Target, an MFS transporter from Bifidobacterium (possibly a single domain of it): MPPSIAQPRPMRRADREVTPPEEIEEILRDCDDVCVAYQDAQGLTIVPVNFAYVADFTQRPHRLRLFAHSALEGRKIDAIRTAANALPVAFEMDCDARIHTGRTPCATTTEFRSLIGTGTASLVEDDEEKIAALRLLLEQCAGMPDAPLLPRQVSKVAVWRIDSTEFTAKRHPAPPIRCE

Starting minibinder, 70 residues: MRLLYSSKATLLLPRVDAREIVRGARRLYRRILELAKVDPDRPLRVVVDVEVRPAPRGVRVRIRVRLYEA

Structure prediction before any mutation:
């Protein structure tokens, strides 16, 4: 088996999969968790995390930053450090899943919206950015905007982010109505 | 209008409170500027959306801030 080609699958044309920023933003708004896939010395793994986001549509390609926090040590933190603070990752989030039963069990489908992409995971090393990201995470995930963040508390958590310029939105609509 | 930046926040409140919602929107706006490193002198149109839903001990308020080209 030849070595795998380490290139992402290109989009066929720029106008395909070009989703308006508003549609991307609606998915980010409605999702609370993101699944992040990465590979390390122990193999391939996937971790679900709560996230905060800032989407940046000022240029093409569009840029997405996802922030998460964790303990100072652990498998994913080790993976990021081993990758020189630039761990390749894939991520997926979905929302609004609805099941549509068909006439047979095999005709059952699921309507949902999803955002799938690839990017780079890194530890947030700048103290001002780390504090800003923690504030955002508290606001987005816990609803605690005024919780004090003392330097001792900040030093006890890791903050990491995913930077992405390759992501696509998908909508799996309800199946068409069949006569009979 | 061209959408430039967006983010969201959640508040858990014992009841609907307009002052807390406005405070939440302003905090979120500042976080976007900080984290996206937005030029503070760049003219922007700010759109704030608020969704309120029941929660066991009050209300859950979702705030969305979208920044558009002025």
């Amino acid at each position: 088996m030849p070595p795998s080609i380490a290139q992402p699958r290109p989009m066929r044309r720029a106008d395909r999969e070009v989703t308006p920023p508003e549609e991307i933003e609606e998915i980010l708004r409605d999702c609370d968790d993101v699944c992040v896939a990465y590979q390390d010395a122990q193999g391939l793994t996937i971790v679900p995390v709560n996230f905060a986001y800032v989407a940046d549509f000022t240029q093409r390609p569009h840029r997405l930053r996802l922030f998460a926090h964790s303990a100072l040590e652990g498998r994913k933190i080790d993976a990021i450090r081993t990758a020189a603070n630039a761990l390749p990752v894939a991520f997926e989030m979905d929302c609004d899943a609805r099941i549509h039963t068909g006439r047979t069990p095999c005709a059952t489908t699921t309507e949902f919206r999803s955002l799938i992409g690839t990017g780079t995971a890194s530890l947030v090393e700048d103290d001002e950015e780390k504090i800003a990201a923690l504030r955002l995470l508290l606001e987005q995930c816990a609803g605690m905007p005024d919780a004090p963040l003392l330097p001792r508390q900040v030093s006890k958590v890791a903050v990491w982010r995913i930077d992405s310029t390759e992501f696509t939105a998908k909508r799996h609509p309800a199946p068409p109505i069949r006569c009979e | 209008m061209r959408l430039l930046y967006s983010s969201k926040a959640t508040l858990l409140l014992p009841r609907v409170d307009a002052r807390e919602i406005v405070r939440g929107a302003r905090r979120l706006y500042r976080r976007i500027l900080e984290l996206a490193k937005v030029d503070p002198d760049r003219p922007l149109r700010v759109v704030v959306d608020v969704e309120v839903r029941p929660a066991p001990r009050g209300v859950r308020v979702r705030i969305r801030v979208r920044l558009y080209e002025a």

The site centred on a target strand, Y53 to D56, and the loop residues F57 and T58 just beyond it. Nearby lay a largely acidic helical stretch, P21 to D30, which also carried the positively charged R29. A second helix presented A132, A133, R135 and L136 and led into a loop containing E139, Q140 and D146. The starting binder ran its first strand alongside the target strand, faced the acidic stretch with arginines from its third strand, and rested its helix against the region around A132.

All structures and binding outcomes here were computed from models of the complex, and none was measured. Each step edited the baseline, meaning the best design up to that point.

## Step 1: S7Q

With S7Q introduced, binding was predicted to weaken. S7, in the binder's first strand, had hydrogen bonded to the backbone of target Y53. The glutamine variant could not be placed reliably on the target, so its contacts were unknown. The longer side chain may have been hard to accommodate so close to the target strand. The starting design remained the baseline.

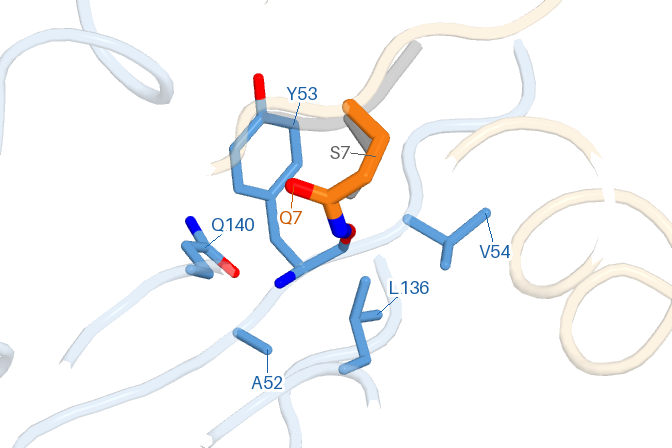
S7Q near target Y53, V54 and L136, with the old side chain in gray, the new one in orange and target residues in blue. Only one of the repeated predictions is pictured each time, with dashes for its possible hydrogen bonds; the text counts only contacts that most of the models share.

## Step 2: R64T

By the model's reckoning, the R64T variant was a far stronger binder than the baseline. R64, in the third strand, had formed a salt bridge with target E25, but it also lay against target R29, bringing like charges together. Threonine kept the contact with R29 without the charge, and binder R66 took up a salt bridge with E25, although it too now sat near R29. Thinning out the crowded positive charge probably helped, and threonine also suits a strand. R64T was carried forward.

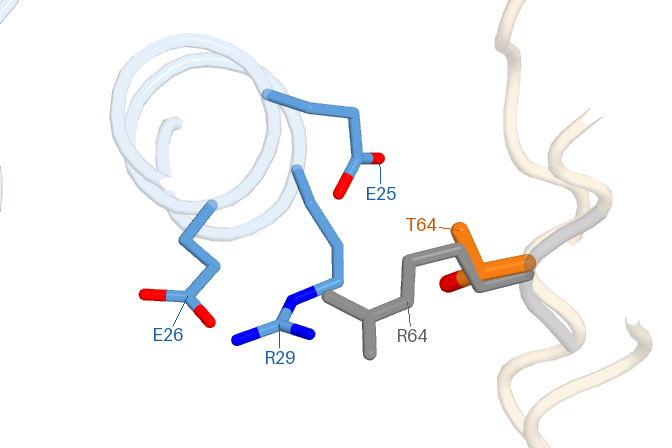
R64T beside target E25, E26 and R29.

## Step 3: R30E

Judged against the baseline, R30E conferred essentially no change in predicted binding. Neither arginine nor glutamate at this position in the binder's helix made a lasting contact with the target, which probably explained why reversing the charge mattered so little. The edit was not kept.

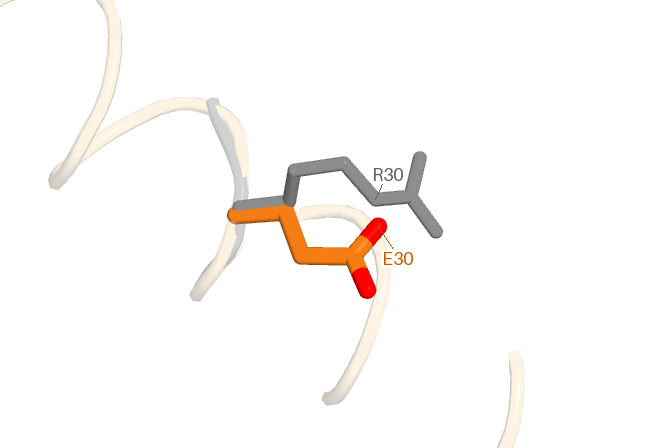
R30E, with no target residue close enough to be drawn.

## Step 4: S6R

S6R produced looser predicted binding than the baseline. S6, in the first strand, had touched target E25 and shared a backbone hydrogen bond with target A55. Arginine preserved both and added a salt bridge with E25. However, binder L3 lost contact with target P21 and E22, and binder E51 came close to the like-charged target D30. The larger side chain may have shifted the binder at a cost the new salt bridge could not repay. Serine stayed.

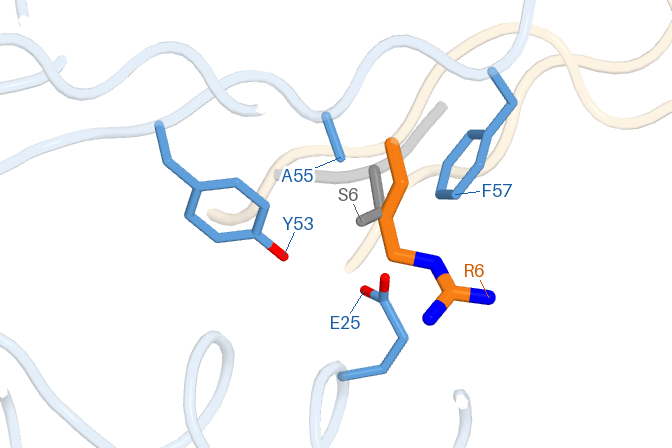
S6R among target E25, Y53, A55 and F57.

## Step 5: E34Q

Predicted binding under E34Q was preserved. Glutamate and glutamine, similar in size, both leaned from the binder's helix onto target A132, while binder R31 lost its own contact with that alanine. The negative charge seemed to matter little here, and the baseline stood.

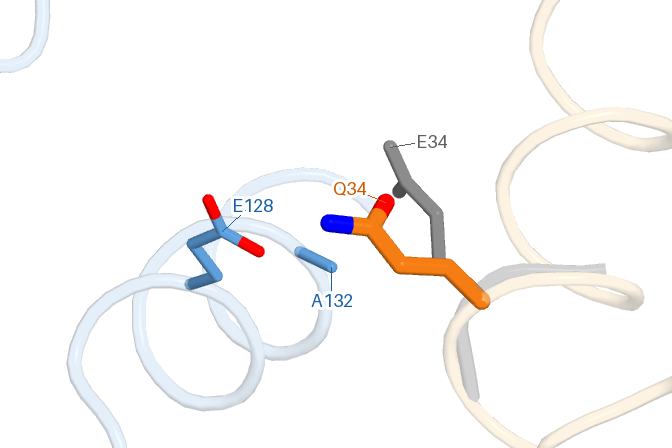
E34Q next to target E128 and A132.

## Step 6: S6W

S6W came out far behind the baseline in the prediction. Serine had fitted against target E25 while its backbone paired with A55, but with tryptophan the model found no dependable arrangement of the complex. No specific clash could therefore be identified. Together with S6R, the result suggested that this position had little room for a large side chain. The edit was dropped.

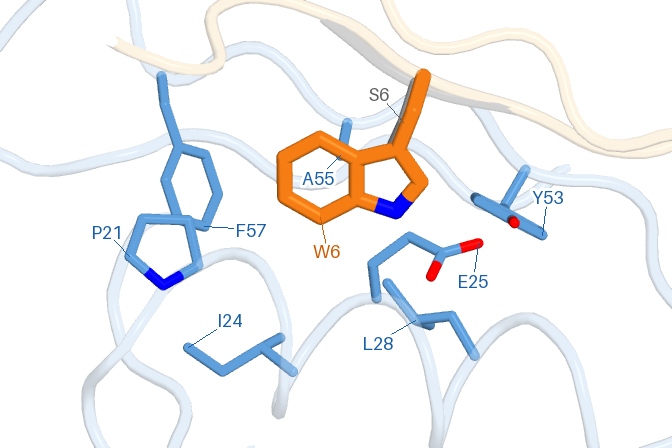
S6W surrounded by target P21, I24, E25, L28, Y53, A55 and F57.

## Step 7: Y5H

Introducing Y5H was expected to weaken binding sharply. Y5, in the first strand, had lain against target D56 and T58. Histidine touched the same residues, and binder R2 gained a contact with T58, so the contacts did not explain the loss. Tyrosine's larger ring or its greater preference for strands may have mattered, and it was retained.

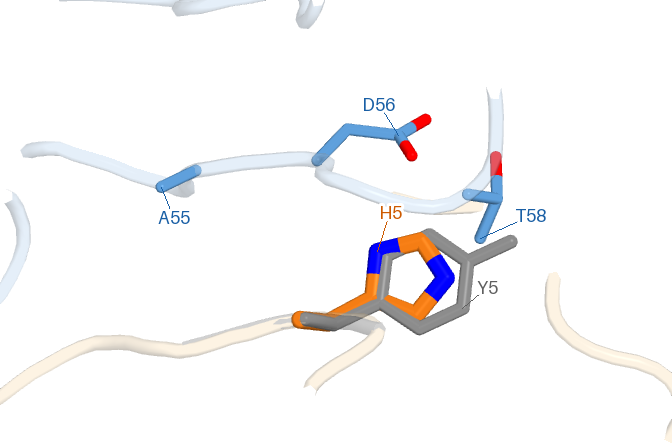
Y5H beside target A55, D56 and T58.

## Step 8: R62I

The model rated the R62I variant a weaker binder than the baseline. R62, in the third strand, had formed a salt bridge with target D30 while lying against the like-charged target R29. Isoleucine gave up the salt bridge and only grazed R29, and binder T64 also lost its contact with R29. Which of these changes mattered, if any, was unclear. The baseline kept its arginine.

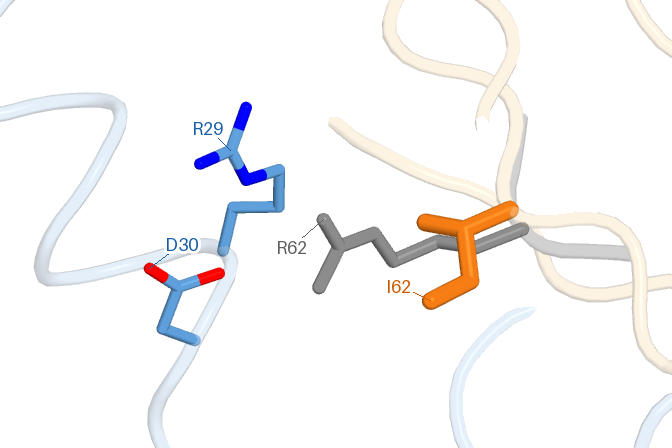
R62I near target R29 and D30.

## Step 9: T10N

Set against the baseline, T10N made no appreciable difference to modelled binding. Position 10, in the first strand, kept its backbone hydrogen bond with target E139, an interaction available to either residue. Asparagine added a hydrogen bond to the backbone of target Q140, without evident benefit. The edit was not adopted.

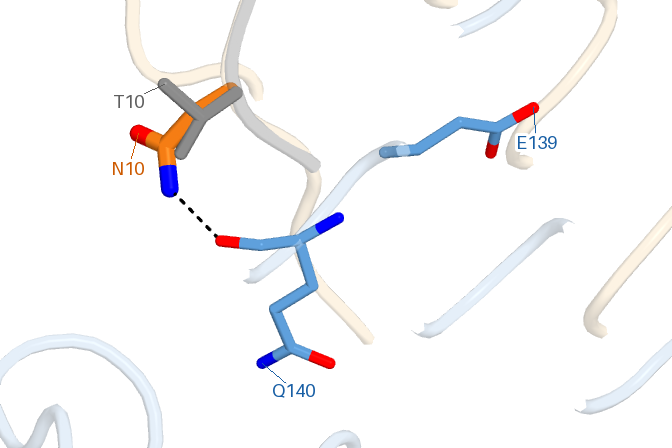
T10N alongside target E139 and Q140.

## Step 10: R31A

Compared with the baseline, R31A gave tighter predicted binding. R31, in the binder's helix, had pressed against target A132 and R135, placing its positive charge beside another. Alanine removed that pairing and touched the hydrophobic target L136 instead, while binder L35 gained contact with target E129.

There were apparent costs: binder K8 lost its contacts with target Q140, T10 lost its backbone bond with E139, and E34 approached the like-charged target D126. Relief of repulsion and a closer seating of the helix plausibly outweighed them. The baseline became R64T+R31A.

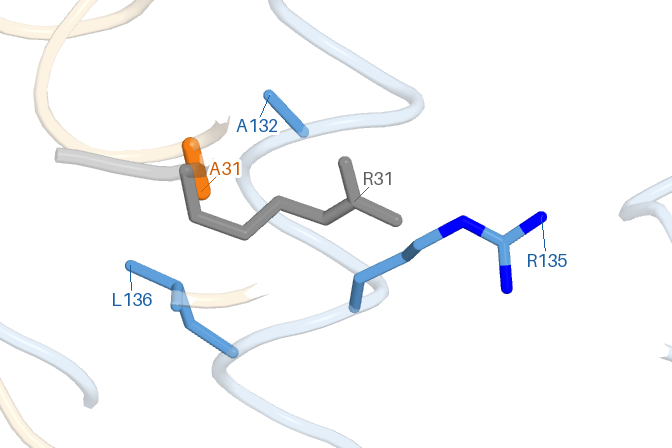
R31A facing target A132, R135 and L136.

## Step 11: A9P

Computed binding under A9P was severely impaired. A9, in the first strand, had only brushed target L136, and proline made similarly faint contact with R135 and L136. Nearby, binder S7 lost its contact with target V54. Proline lacks a backbone NH and restricts backbone angles, so it probably distorted the strand that carried much of the interface. Alanine stayed.

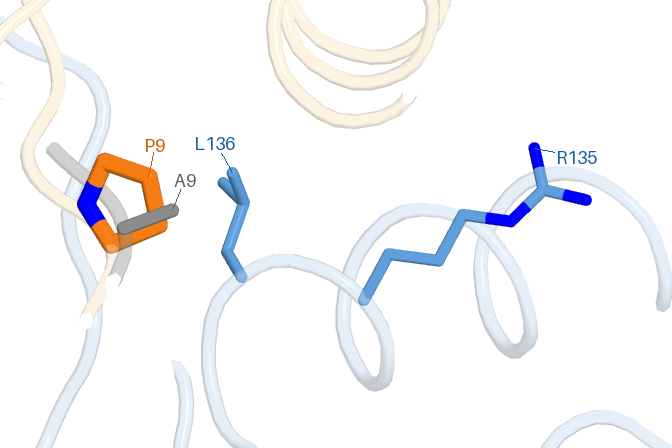
A9P near target R135 and L136.

## Step 12: R62W

R62W was predicted to finish level with the baseline. Tryptophan made no persistent target contact, giving up both the salt bridge with D30 and the like-charge contact with R29. Binder K8 also lost its hydrogen bond to the backbone of target C31. The D30 salt bridge thus seemed dispensable, and its loss alone could not readily explain R62I, although that edit had been made on an earlier baseline. R62W was not kept.

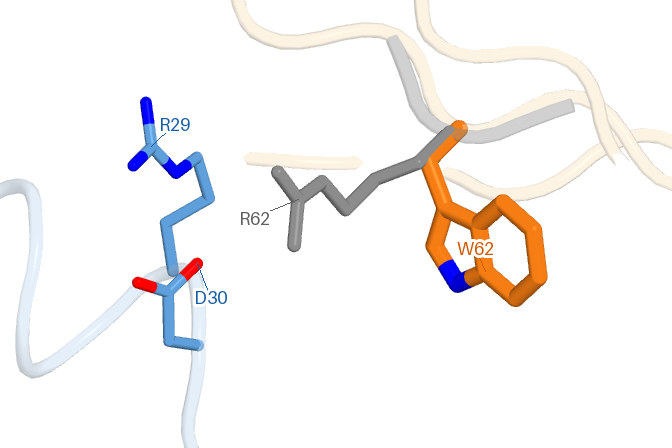
R62W near target R29 and D30.

## Step 13: M1F

With M1F introduced, binding was expected to stay about the same. Neither side chain at the binder's N-terminus engaged the target consistently. Hydrogen bonds from binder R2 to target T58 and from binder L35 to target R65 disappeared with no evident penalty. The baseline was unchanged.

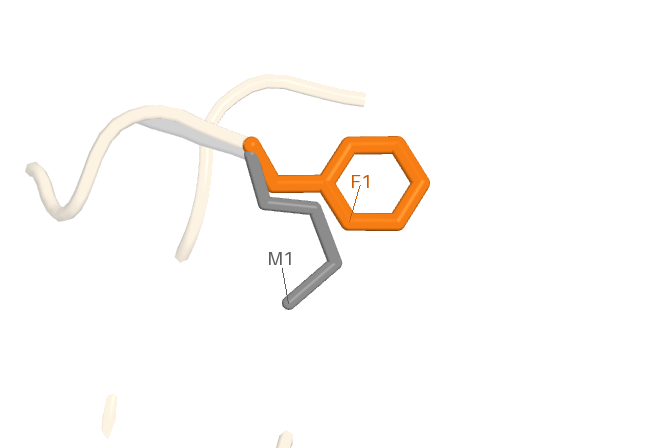
M1F, with no target residue near enough to be shown.

## Step 14: L4M

By the model's estimate, the L4M variant bound as well as the baseline. At the start of the first strand, both residues shared a backbone hydrogen bond with target F57 and rested against T58. Either hydrophobic side chain appeared adequate, and leucine was kept.

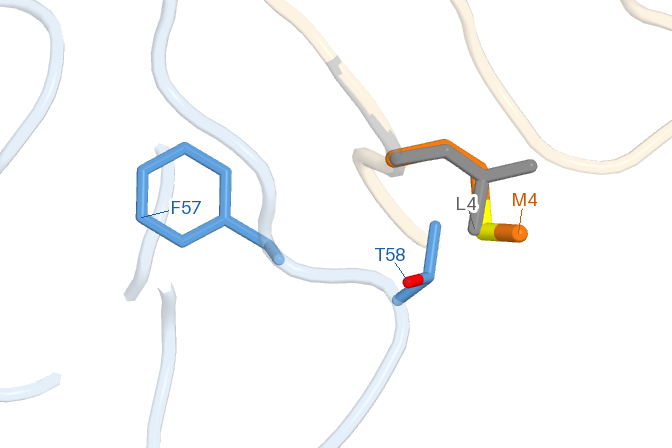
L4M beside target F57 and T58.

## Step 15: D41R

Relative to the baseline, D41R left predicted binding essentially unchanged. This binder loop position had no regular contact with the target before or after the edit, so its charge probably had little bearing on the interface. The edit was not carried forward.

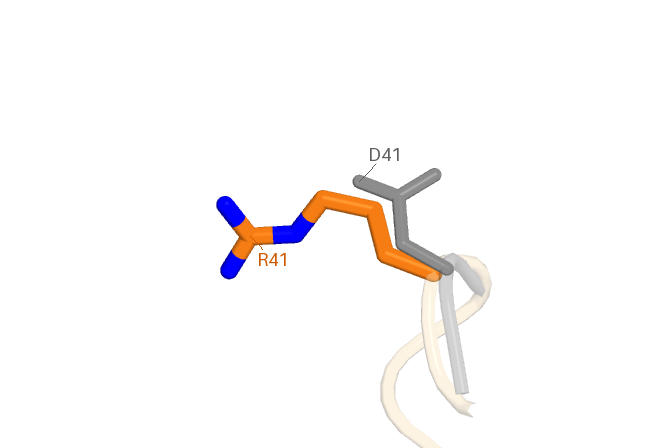
D41R, with no target residue within drawing range.

## Step 16: S7T

S7T produced modelled binding equivalent to the baseline's. Threonine kept serine's hydrogen bond to the backbone of target Y53 but lost the contact with V54. Elsewhere, binder L3, A9 and R27 gained contacts with target E25, L136 and P145, respectively, and R2 lost its hydrogen bond to T58. In contrast to glutamine, a short hydroxyl-bearing side chain seemed to fit. The baseline retained serine.

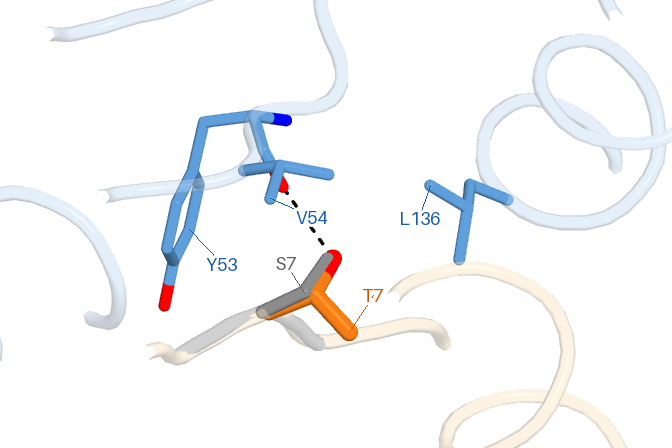
S7T near target Y53, V54 and L136.

## The final design

The best design was R64T+R31A, which had a confidently modelled interface and was predicted to bind far better than the start.

Final sequence: MRLLYSSKATLLLPRVDAREIVRGARRLYRAILELAKVDPDRPLRVVVDVEVRPAPRGVRVRITVRLYEA

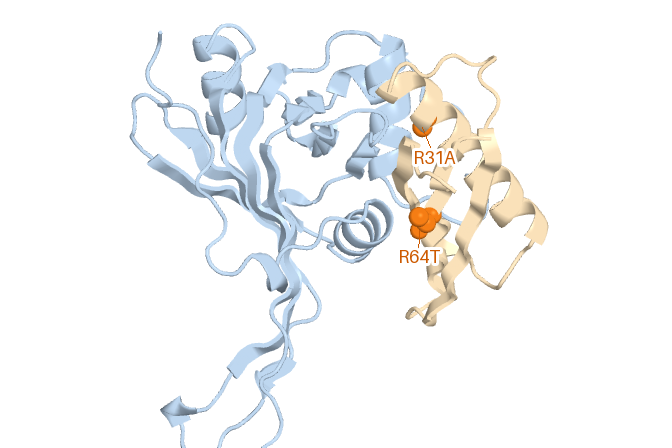
The whole final complex, with the target in pale blue, the binder in pale orange and the side chains that differ from the start as orange spheres.

## What the target wanted

The predictions favored an intact first strand, with binder L4 and S6 pairing with the backbone of target F57 and A55, and L12 with Q140 and A142. The best choices tried were serine at 6, serine or threonine at 7, tyrosine at 5, and leucine or methionine at 4. Bulk at 6, glutamine at 7, histidine at 5 and proline at 9 were the things to avoid.

In the final model, binder L35 nestled among target V54, F67, A132, A133 and L136, and K8 bonded to the backbone of target R29 and C31. Binder R27, R60 and R66 formed salt bridges with target D146, E139 and E25, respectively. None of these binder positions was edited, so their importance rested on the structure alone.

Above all, the predictions favored small, uncharged side chains in place of two arginines that faced the target's own: threonine at 64 against R29, and alanine at 31 beside R135 and L136. That preference did not extend to 62, where tryptophan matched arginine and isoleucine fell short. Positions 1, 10, 30, 34 and 41 tolerated the edits tried without gaining from them.